Interviewer: The starting design is a nanobody against a DUF3577 domain-containing protein from Gammaproteobacteria.

The target sequence is: MTSNEAKYFDLMTTGIGYLSRVREITPTDGNPFLGITIAALRGSTDDAQYTHFDCVVSGQQAKDIVRQLQSAITEDRKVLVSFVLSDLIGQSFVFQHGDKAGEPGINLKARLLKIHWAKVDGESVFSRQAA

The nanobody sequence is: QVQLVESGGGLVQAGDSLRLACAASGISIDRLTVGWFRQAPGKEREYIARIVLISSVTYYADSVKGRYTISRDNAKNTAYLQMNSLKPEDTANYYCAATRLIVLDDDESLYDYWGQGTQVTVSS

Computed backbone of the complex, before any changes:
Amino acid sequence: MTSNEAKYFDLMTTGIGYLSRVREITPTDGNPFLGITIAALRGSTDDAQYTHFDCVVSGQQAKDIVRQLQSAITEDRKVLVSFVLSDLIGQSFVFQHGDKAGEPGINLKARLLKIHWAKVDGESVFSRQAA
Amino acid sequence: QVQLVESGGGLVQAGDSLRLACAASGISIDRLTVGWFRQAPGKEREYIARIVLISSVTYYADSVKGRYTISRDNAKNTAYLQMNSLKPEDTANYYCAATRLIVLDDDESLYDYWGQGTQVTVSS
């Protein structure tokens, strides 16, 4: 029985996307955590577009999967997952360089809770059984 | 057709080391998660260790107490289980097993391919 030690509200985002930029982050005042970028697919299959999420890998199952696939991610192989994110927030910033210097931007941040399936270079390497 | 063949078992003395090998054929071993299991007489088969496809991340059951090391050699298409400081209670039939998927726990039902087993007997 998974009994949450803390209660969380259900602000969830689901989709599929490519994993990149897996890294361990050590905050000044806290325990290390695993970060990852998800390029989530949106639009139609004929004209796929991407929304990027900057995520903390928080679910234990998701941590295990990401660690087991970490070398594929760091080698920029196509690691495609079906994800569940929680706690989506927007964080503003200002571009420092380039054509957009001085303009506002938005980082989308979330927590990666679950991965339902994963493929590496088109081959399935994980599939969670639906109950 | 994927096949796994264990070797390296035998009779050894307590305190000895032994290395088991699991040779794969029909697929490159780096595309397999390889696990080792053992079954002592009169006991249920128990999970020992696994090495994950692609990344070579390793996991170990608490029961092996840091004495065992799993590895693989992609050039030889073979996974290995190095067993150190062997005790009579390590006496068992040892099996390698594999799947084309990553696995999240020690459930043997997640493994699709199995070797025939190799006997390890540790005398006192």
């Amino acid at each position: 029985m998974t009994s949450n030690e803390a209660k969380y509200f259900d602000l969830m985002t689901t989709g599929i996307g490519y994993l990149s930029r897996v890294r361990e982050i050590t905050p000044t005042d806290g325990n290390p955590f695993l970060g990852i970028t998800i390029a989530a697919l949106r639009g139609s299959t004929d004209d796929a577009q991407y929304t990027h999420f900057d995520c903390v890998v928080s679910g234990q199952q998701a941590k295990d999967i990401v660690r087991q696939l970490q070398s594929a991610i760091t080698e920029d192989r196509k690691v495609l997952v079906s994800f569940v994110l929680s706690d989506l927030i927007g964080q503003s910033f200002v571009f420092q360089h380039g054509d957009k210097a001085g303009e506002p931007g938005i980082n989308l941040k979330a927590r990666l809770l679950k991965i339902h399936w994963a493929k590496v270079d088109g081959e399935s390497v994980f599939s969670r059984q639906a109950a | 057709q994927v096949q796994l063949v264990e070797s390296g078992g035998g009779l050894v003395q307590a305190g000895d080391s032994l290395r088991l090998a699991c040779a794969a054929s029909g697929i490159s071993i780096d595309r397999l998660t390889v696990g080792w299991f053992r079954q002592a007489p009169g006991k249920e088969r128990e999970y020992i260790a696994r090495i994950v496809l692609i990344s070579s991340v390793t996991y170990y059951a608490d029961s092996v107490k840091g004495r065992y090391t799993i590895s693989r050699d992609n050039a030889k298409n073979t996974a290995y289980l190095q067993m150190n400081s062997l005790k009579p209670e390590d006496t068992a039939n040892y099996y390698c097993a594999a799947t084309r998927l990553i696995v999240l726990d020690d459930d043997e039902s997640l493994y699709d391919y199995w070797g025939q087993g190799t006997q390890v007997t540790v005398s006192s």

How does it sit?

Designer: Numbering each chain sequentially, CDR2 and CDR3 cover a target helix around Q68 and strands around V125. Binder V52 and Y59 rest on Q68, while L53 and L101 rest on V125. Binder I102 spans helix and strand, and R31 forms a salt bridge with target E123. Every structure and binding effect here is a computational judgment, not a measurement. Each edit is made on the baseline, the best design so far.

Interviewer: Assuming V to Q at position 103 were built, would it beat the baseline?

Designer: Probably not; it is predicted to fall short. In CDR3, V103 hydrogen-bonds through its backbone to target Q68. Glutamine has the same backbone, but this design cannot be placed reliably, so contacts offer no explanation.

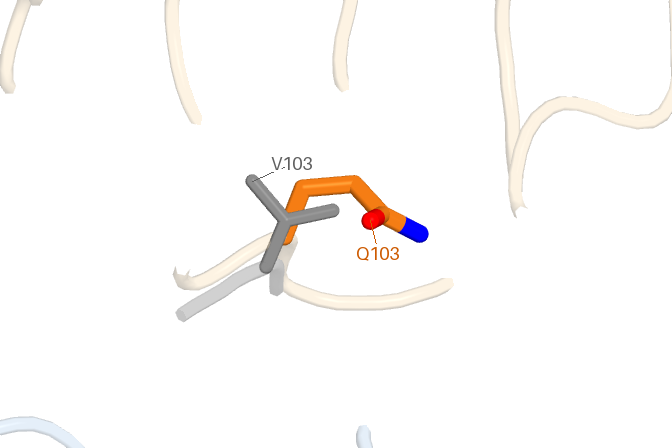
V to Q at position 103, with the old side chain gray and the new orange; target residues, blue in close-ups, are too distant to appear here. Only one of the repeated predictions is pictured each time, with dashes for its possible hydrogen bonds; the description keeps to bonds found in a majority of the models.

Interviewer: What would you expect from I to Y at position 54?

Designer: Stronger predicted binding, making this the baseline. In CDR2, I54 lies against target V120; tyrosine keeps that contact and reaches R77, which also gains a salt bridge with binder D30. These additions seem to outweigh the hydrogen bonds lost from binder S55 to target Q68 and binder Y59 to target D64.

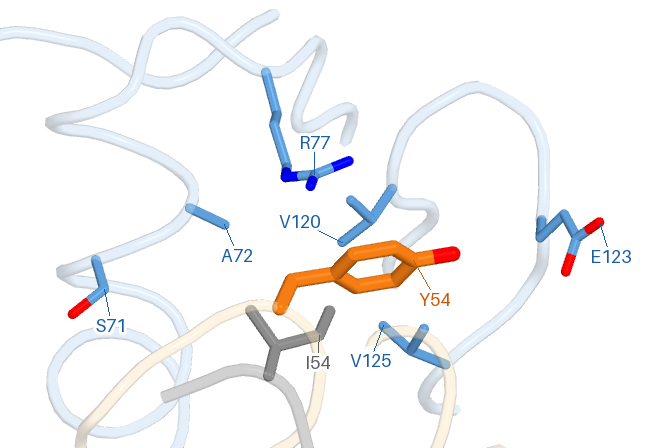
I to Y at position 54, with target R77, V120, E123 and V125.

Interviewer: Suppose Y to V at position 59 were introduced. What would happen?

Designer: Binding is expected to weaken. Y59 in CDR2 leans on target Q68, whereas valine, presumably too short, finds no lasting contact. Binder I102 also loses Q68, and a new hydrogen bond from binder Y54 to target E123 apparently cannot compensate.

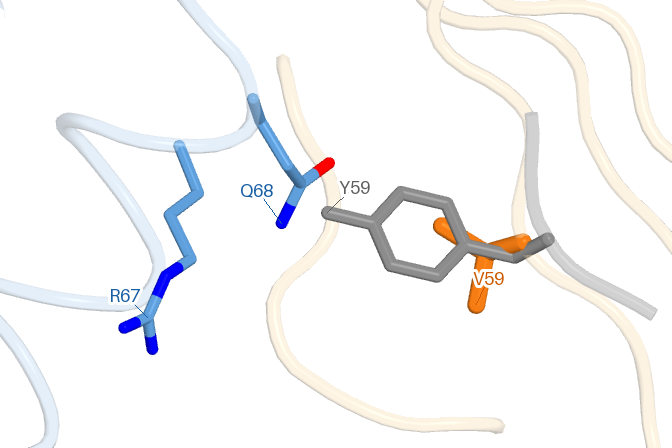
Y to V at position 59, with target R67 and Q68.

Interviewer: Does V to L at position 103, with D to S at position 105, outperform the baseline?

Designer: Yes, in the prediction, and both edits carry forward. L103 keeps the backbone hydrogen bond to target Q68, and neither residue at 105 steadily touches the target. The contacts don't explain the gain, and neither edit can be credited alone.

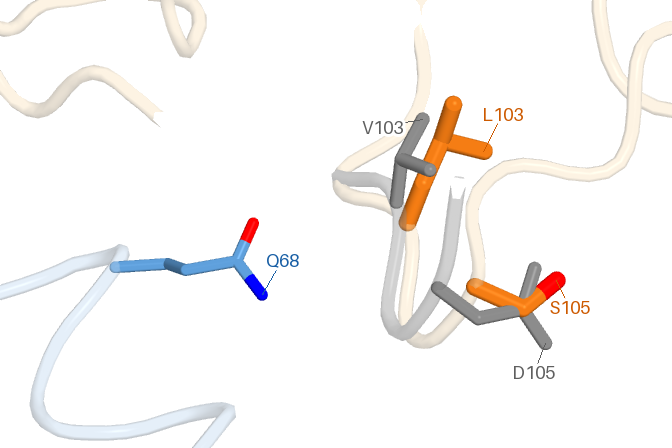
V to L at position 103 and D to S at position 105, with target Q68.

Interviewer: Would a design with L to N at position 104 beat the baseline?

Designer: It is predicted to fall far short. L104 in CDR3 nestles against target D64 and F126, while asparagine only grazes D64. A polar amide is probably a poor substitute for leucine beside an aromatic ring.

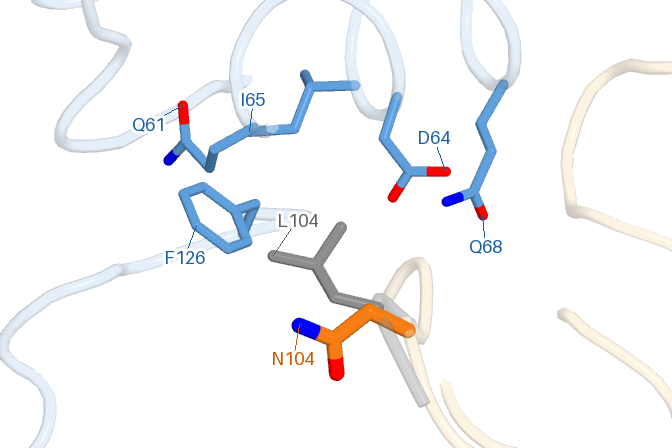
L to N at position 104, with target Q61, D64, I65, Q68 and F126.

Interviewer: What, if anything, should S to D at position 56 do?

Designer: Probably nothing to predicted binding, so serine stays. Both residues merely brush target S71, suggesting that this edge of CDR2 tolerates a charge without profiting from it.

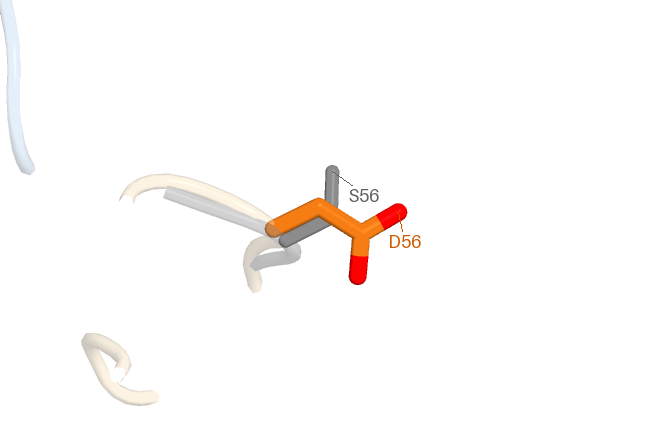
S to D at position 56, with no target residue near enough to draw.

Interviewer: Suppose the edit is R to Q at position 50?

Designer: Modelled binding weakens. R50 in CDR2 only skims target Q68, and glutamine has no stable contact. Arginine's reach or charge may matter, but so faint a contact explains little.

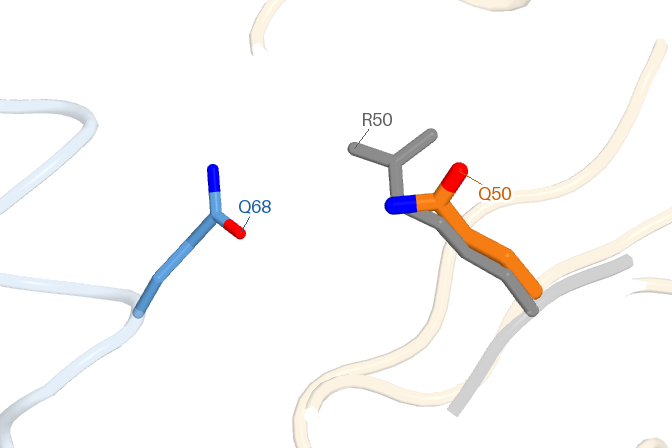
R to Q at position 50, with target Q68.

Interviewer: Does Y to P at position 54, with S to P at position 56, outperform the baseline?

Designer: No, it is predicted to underperform badly. Position 54 trades target R77 and V120 for Q68 and L69, and 56 loses its light touch on S71. Binder S55 gains hydrogen bonds and packing with Q68, but the binder loses D30's salt bridge, Y59's contact with Q68 and I102's with L69. The rigid prolines may reshape CDR2, though their effects cannot be separated.

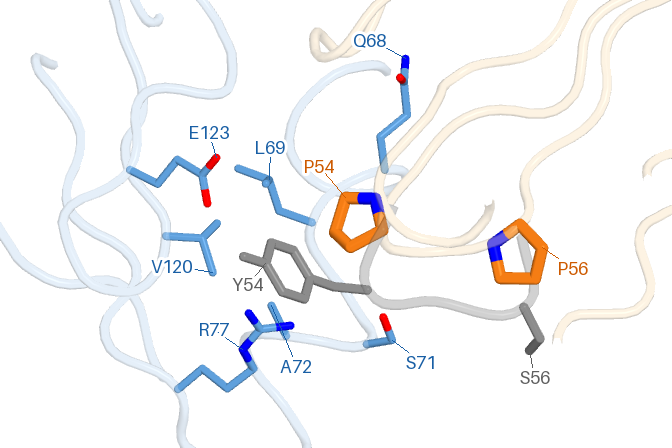
Y to P at position 54 and S to P at position 56, with target Q68, L69, S71, R77 and V120.

Interviewer: Assuming L to F at position 53 were built, would it beat the baseline?

Designer: Probably not; computed binding is weaker. L53 in CDR2 sits against target V125. Phenylalanine keeps that and adds L69, but the salt bridge from binder D30 to target R77 disappears. The bulkier ring may nudge neighbouring loops out of position.

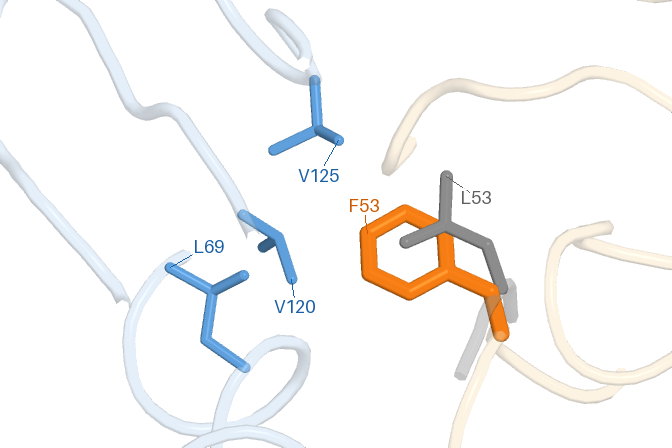
L to F at position 53, with target L69, V120 and V125.

Interviewer: What would you expect V to L at position 57 to do?

Designer: Strengthen binding, by the prediction, and it becomes the baseline. V57 in CDR2 scarcely reaches target R67 and Q68, whereas leucine settles against Q68. Its extra length plausibly closes a gap to the helix.

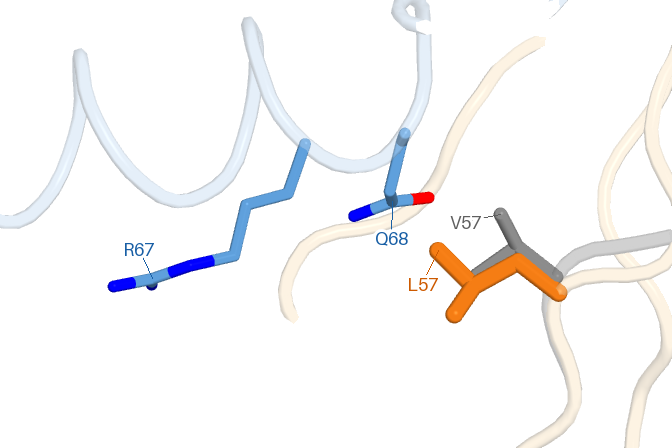
V to L at position 57, with target R67 and Q68.

Interviewer: Suppose L to I at position 57 were introduced. What then?

Designer: Binding is predicted to weaken. Both side chains lie against target Q68, so the contacts don't distinguish them. Isoleucine, like valine, branches next to the backbone, which may fit less well here.

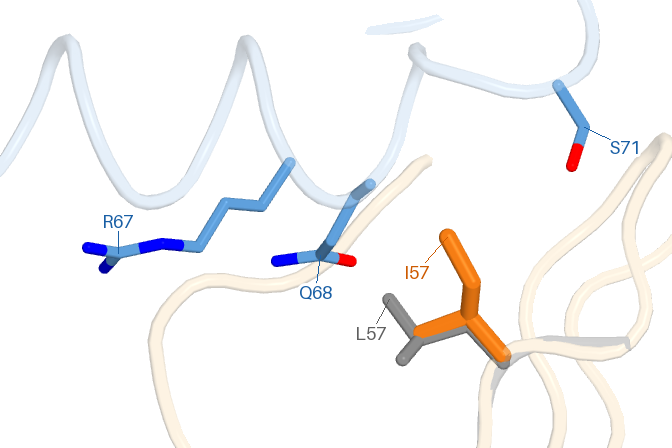
L to I at position 57, with target R67, Q68 and S71.

Interviewer: Does R to N at position 100 outperform the baseline?

Designer: No, its predicted binding is far weaker. R100 in CDR3 lightly touches target S124 and V125; asparagine holds no contact, and the binder shifts on the target. Arginine may help set the binding orientation, although its sparse contacts don't account for so large a loss.

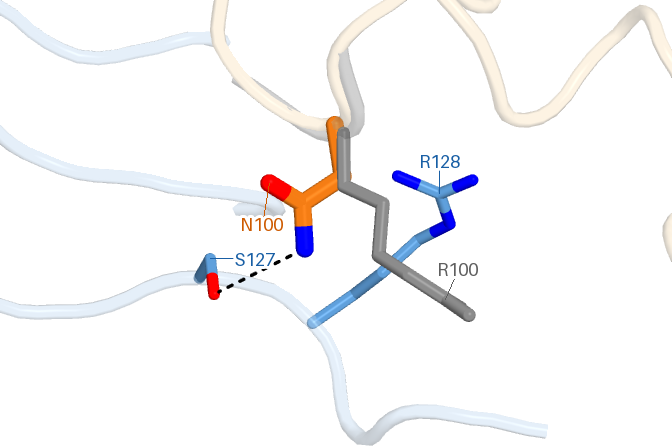
R to N at position 100, with the old binder laid onto the new pose beside target S127 and R128.

Interviewer: Would a design with L to S at position 110 beat the baseline?

Designer: Probably not; they are predicted to be about even, and leucine stays. Neither residue at this CDR3 position engages the target consistently, which may be why swapping a greasy side chain for a polar one matters little.

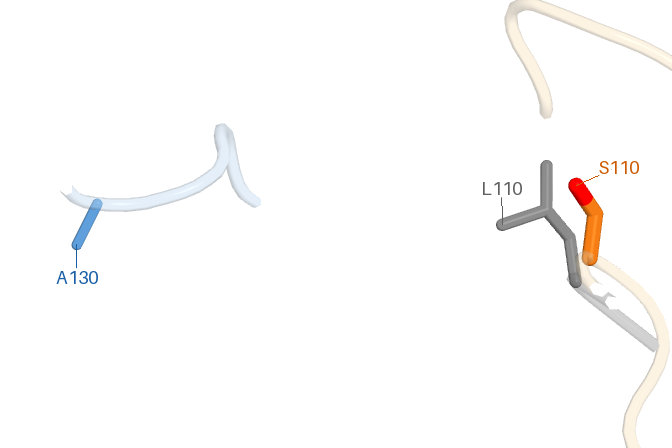
L to S at position 110, with target A130.

Interviewer: What would you expect from Y to W at position 54, with Y to R at position 59?

Designer: Much weaker modelled binding. Tryptophan retains target R77 and V120 and adds V125, while arginine gives up Y59's contact with target Q68. That echoes valine at 59, but tryptophan never appears alone, so either edit or both could be responsible.

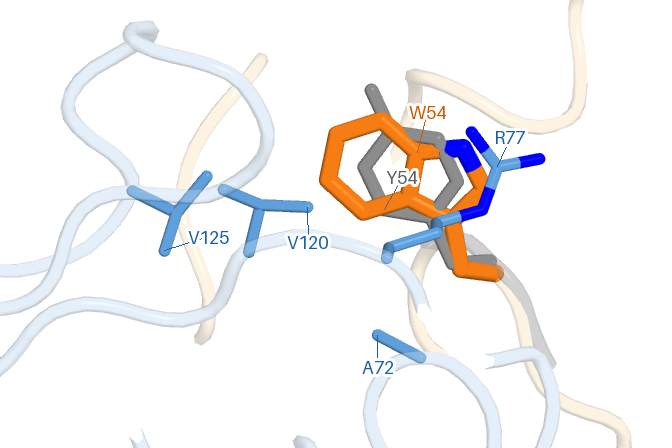
Y to W at position 54, with target A72, R77, V120 and V125.

Interviewer: Suppose the edit is L to T at position 57?

Designer: Binding is expected to weaken. Leucine's packing on target Q68 gives way to glancing contacts with R67, Q68 and S71. Binder Y54 gains a hydrogen bond to target E123, and binder S55 meets S71, seemingly without making up the loss. Threonine is shorter and more polar, and it too branches beside the backbone.

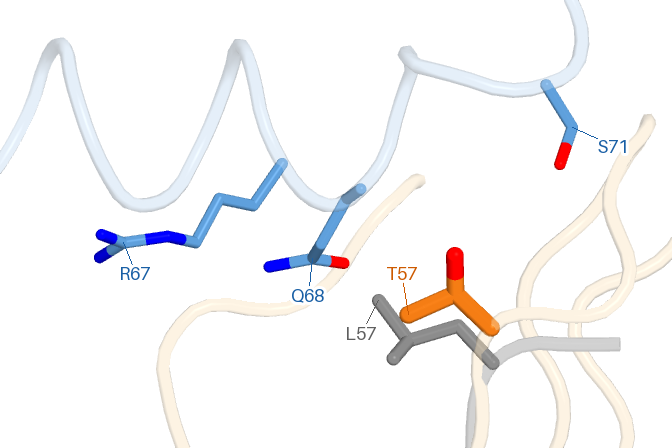
L to T at position 57, with target R67, Q68 and S71.

Interviewer: Which design comes out best overall?

Designer: The one combining I to Y at position 54, V to L at position 57, V to L at position 103 and D to S at position 105. It is predicted to bind far better than the start, with a confidently modelled interface.

Its sequence is: QVQLVESGGGLVQAGDSLRLACAASGISIDRLTVGWFRQAPGKEREYIARIVLYSSLTYYADSVKGRYTISRDNAKNTAYLQMNSLKPEDTANYYCAATRLILLSDDESLYDYWGQGTQVTVSS

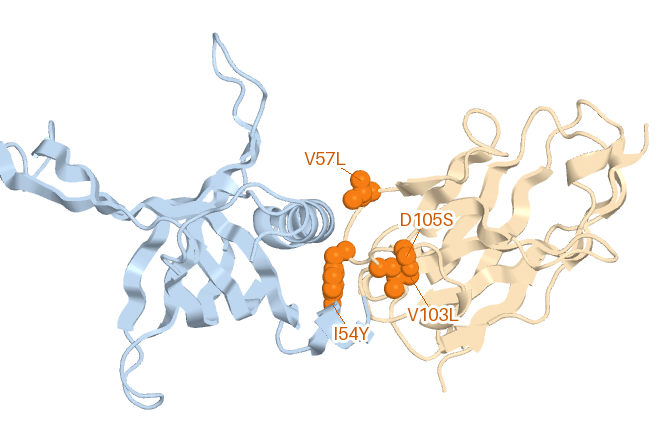
The whole final complex, with the target pale blue, the binder pale orange and side chains that differ from the start as orange spheres.

Interviewer: What does this target want from a binder?

Designer: The predictions favor hydrophobic and aromatic packing across its helix and strands. Binder V52, L57 and Y59 surround target Q68, which also hydrogen-bonds to the backbone of binder L103. Binder L53 and L101 cover target V125, while I102 pairs backbones with V125 and joins L104 against target F126. Tyrosine at 54 spans target V120 and R77, and binder D30 and R31 supply opposite charges for R77 and E123.

They also favor keeping arginine at 50 and 100, despite the light contacts. They disfavor branching beside the backbone at 57, a polar amide at 103 or 104, phenylalanine's bulk at 53, losing the ring at 59, and prolines together at 54 and 56.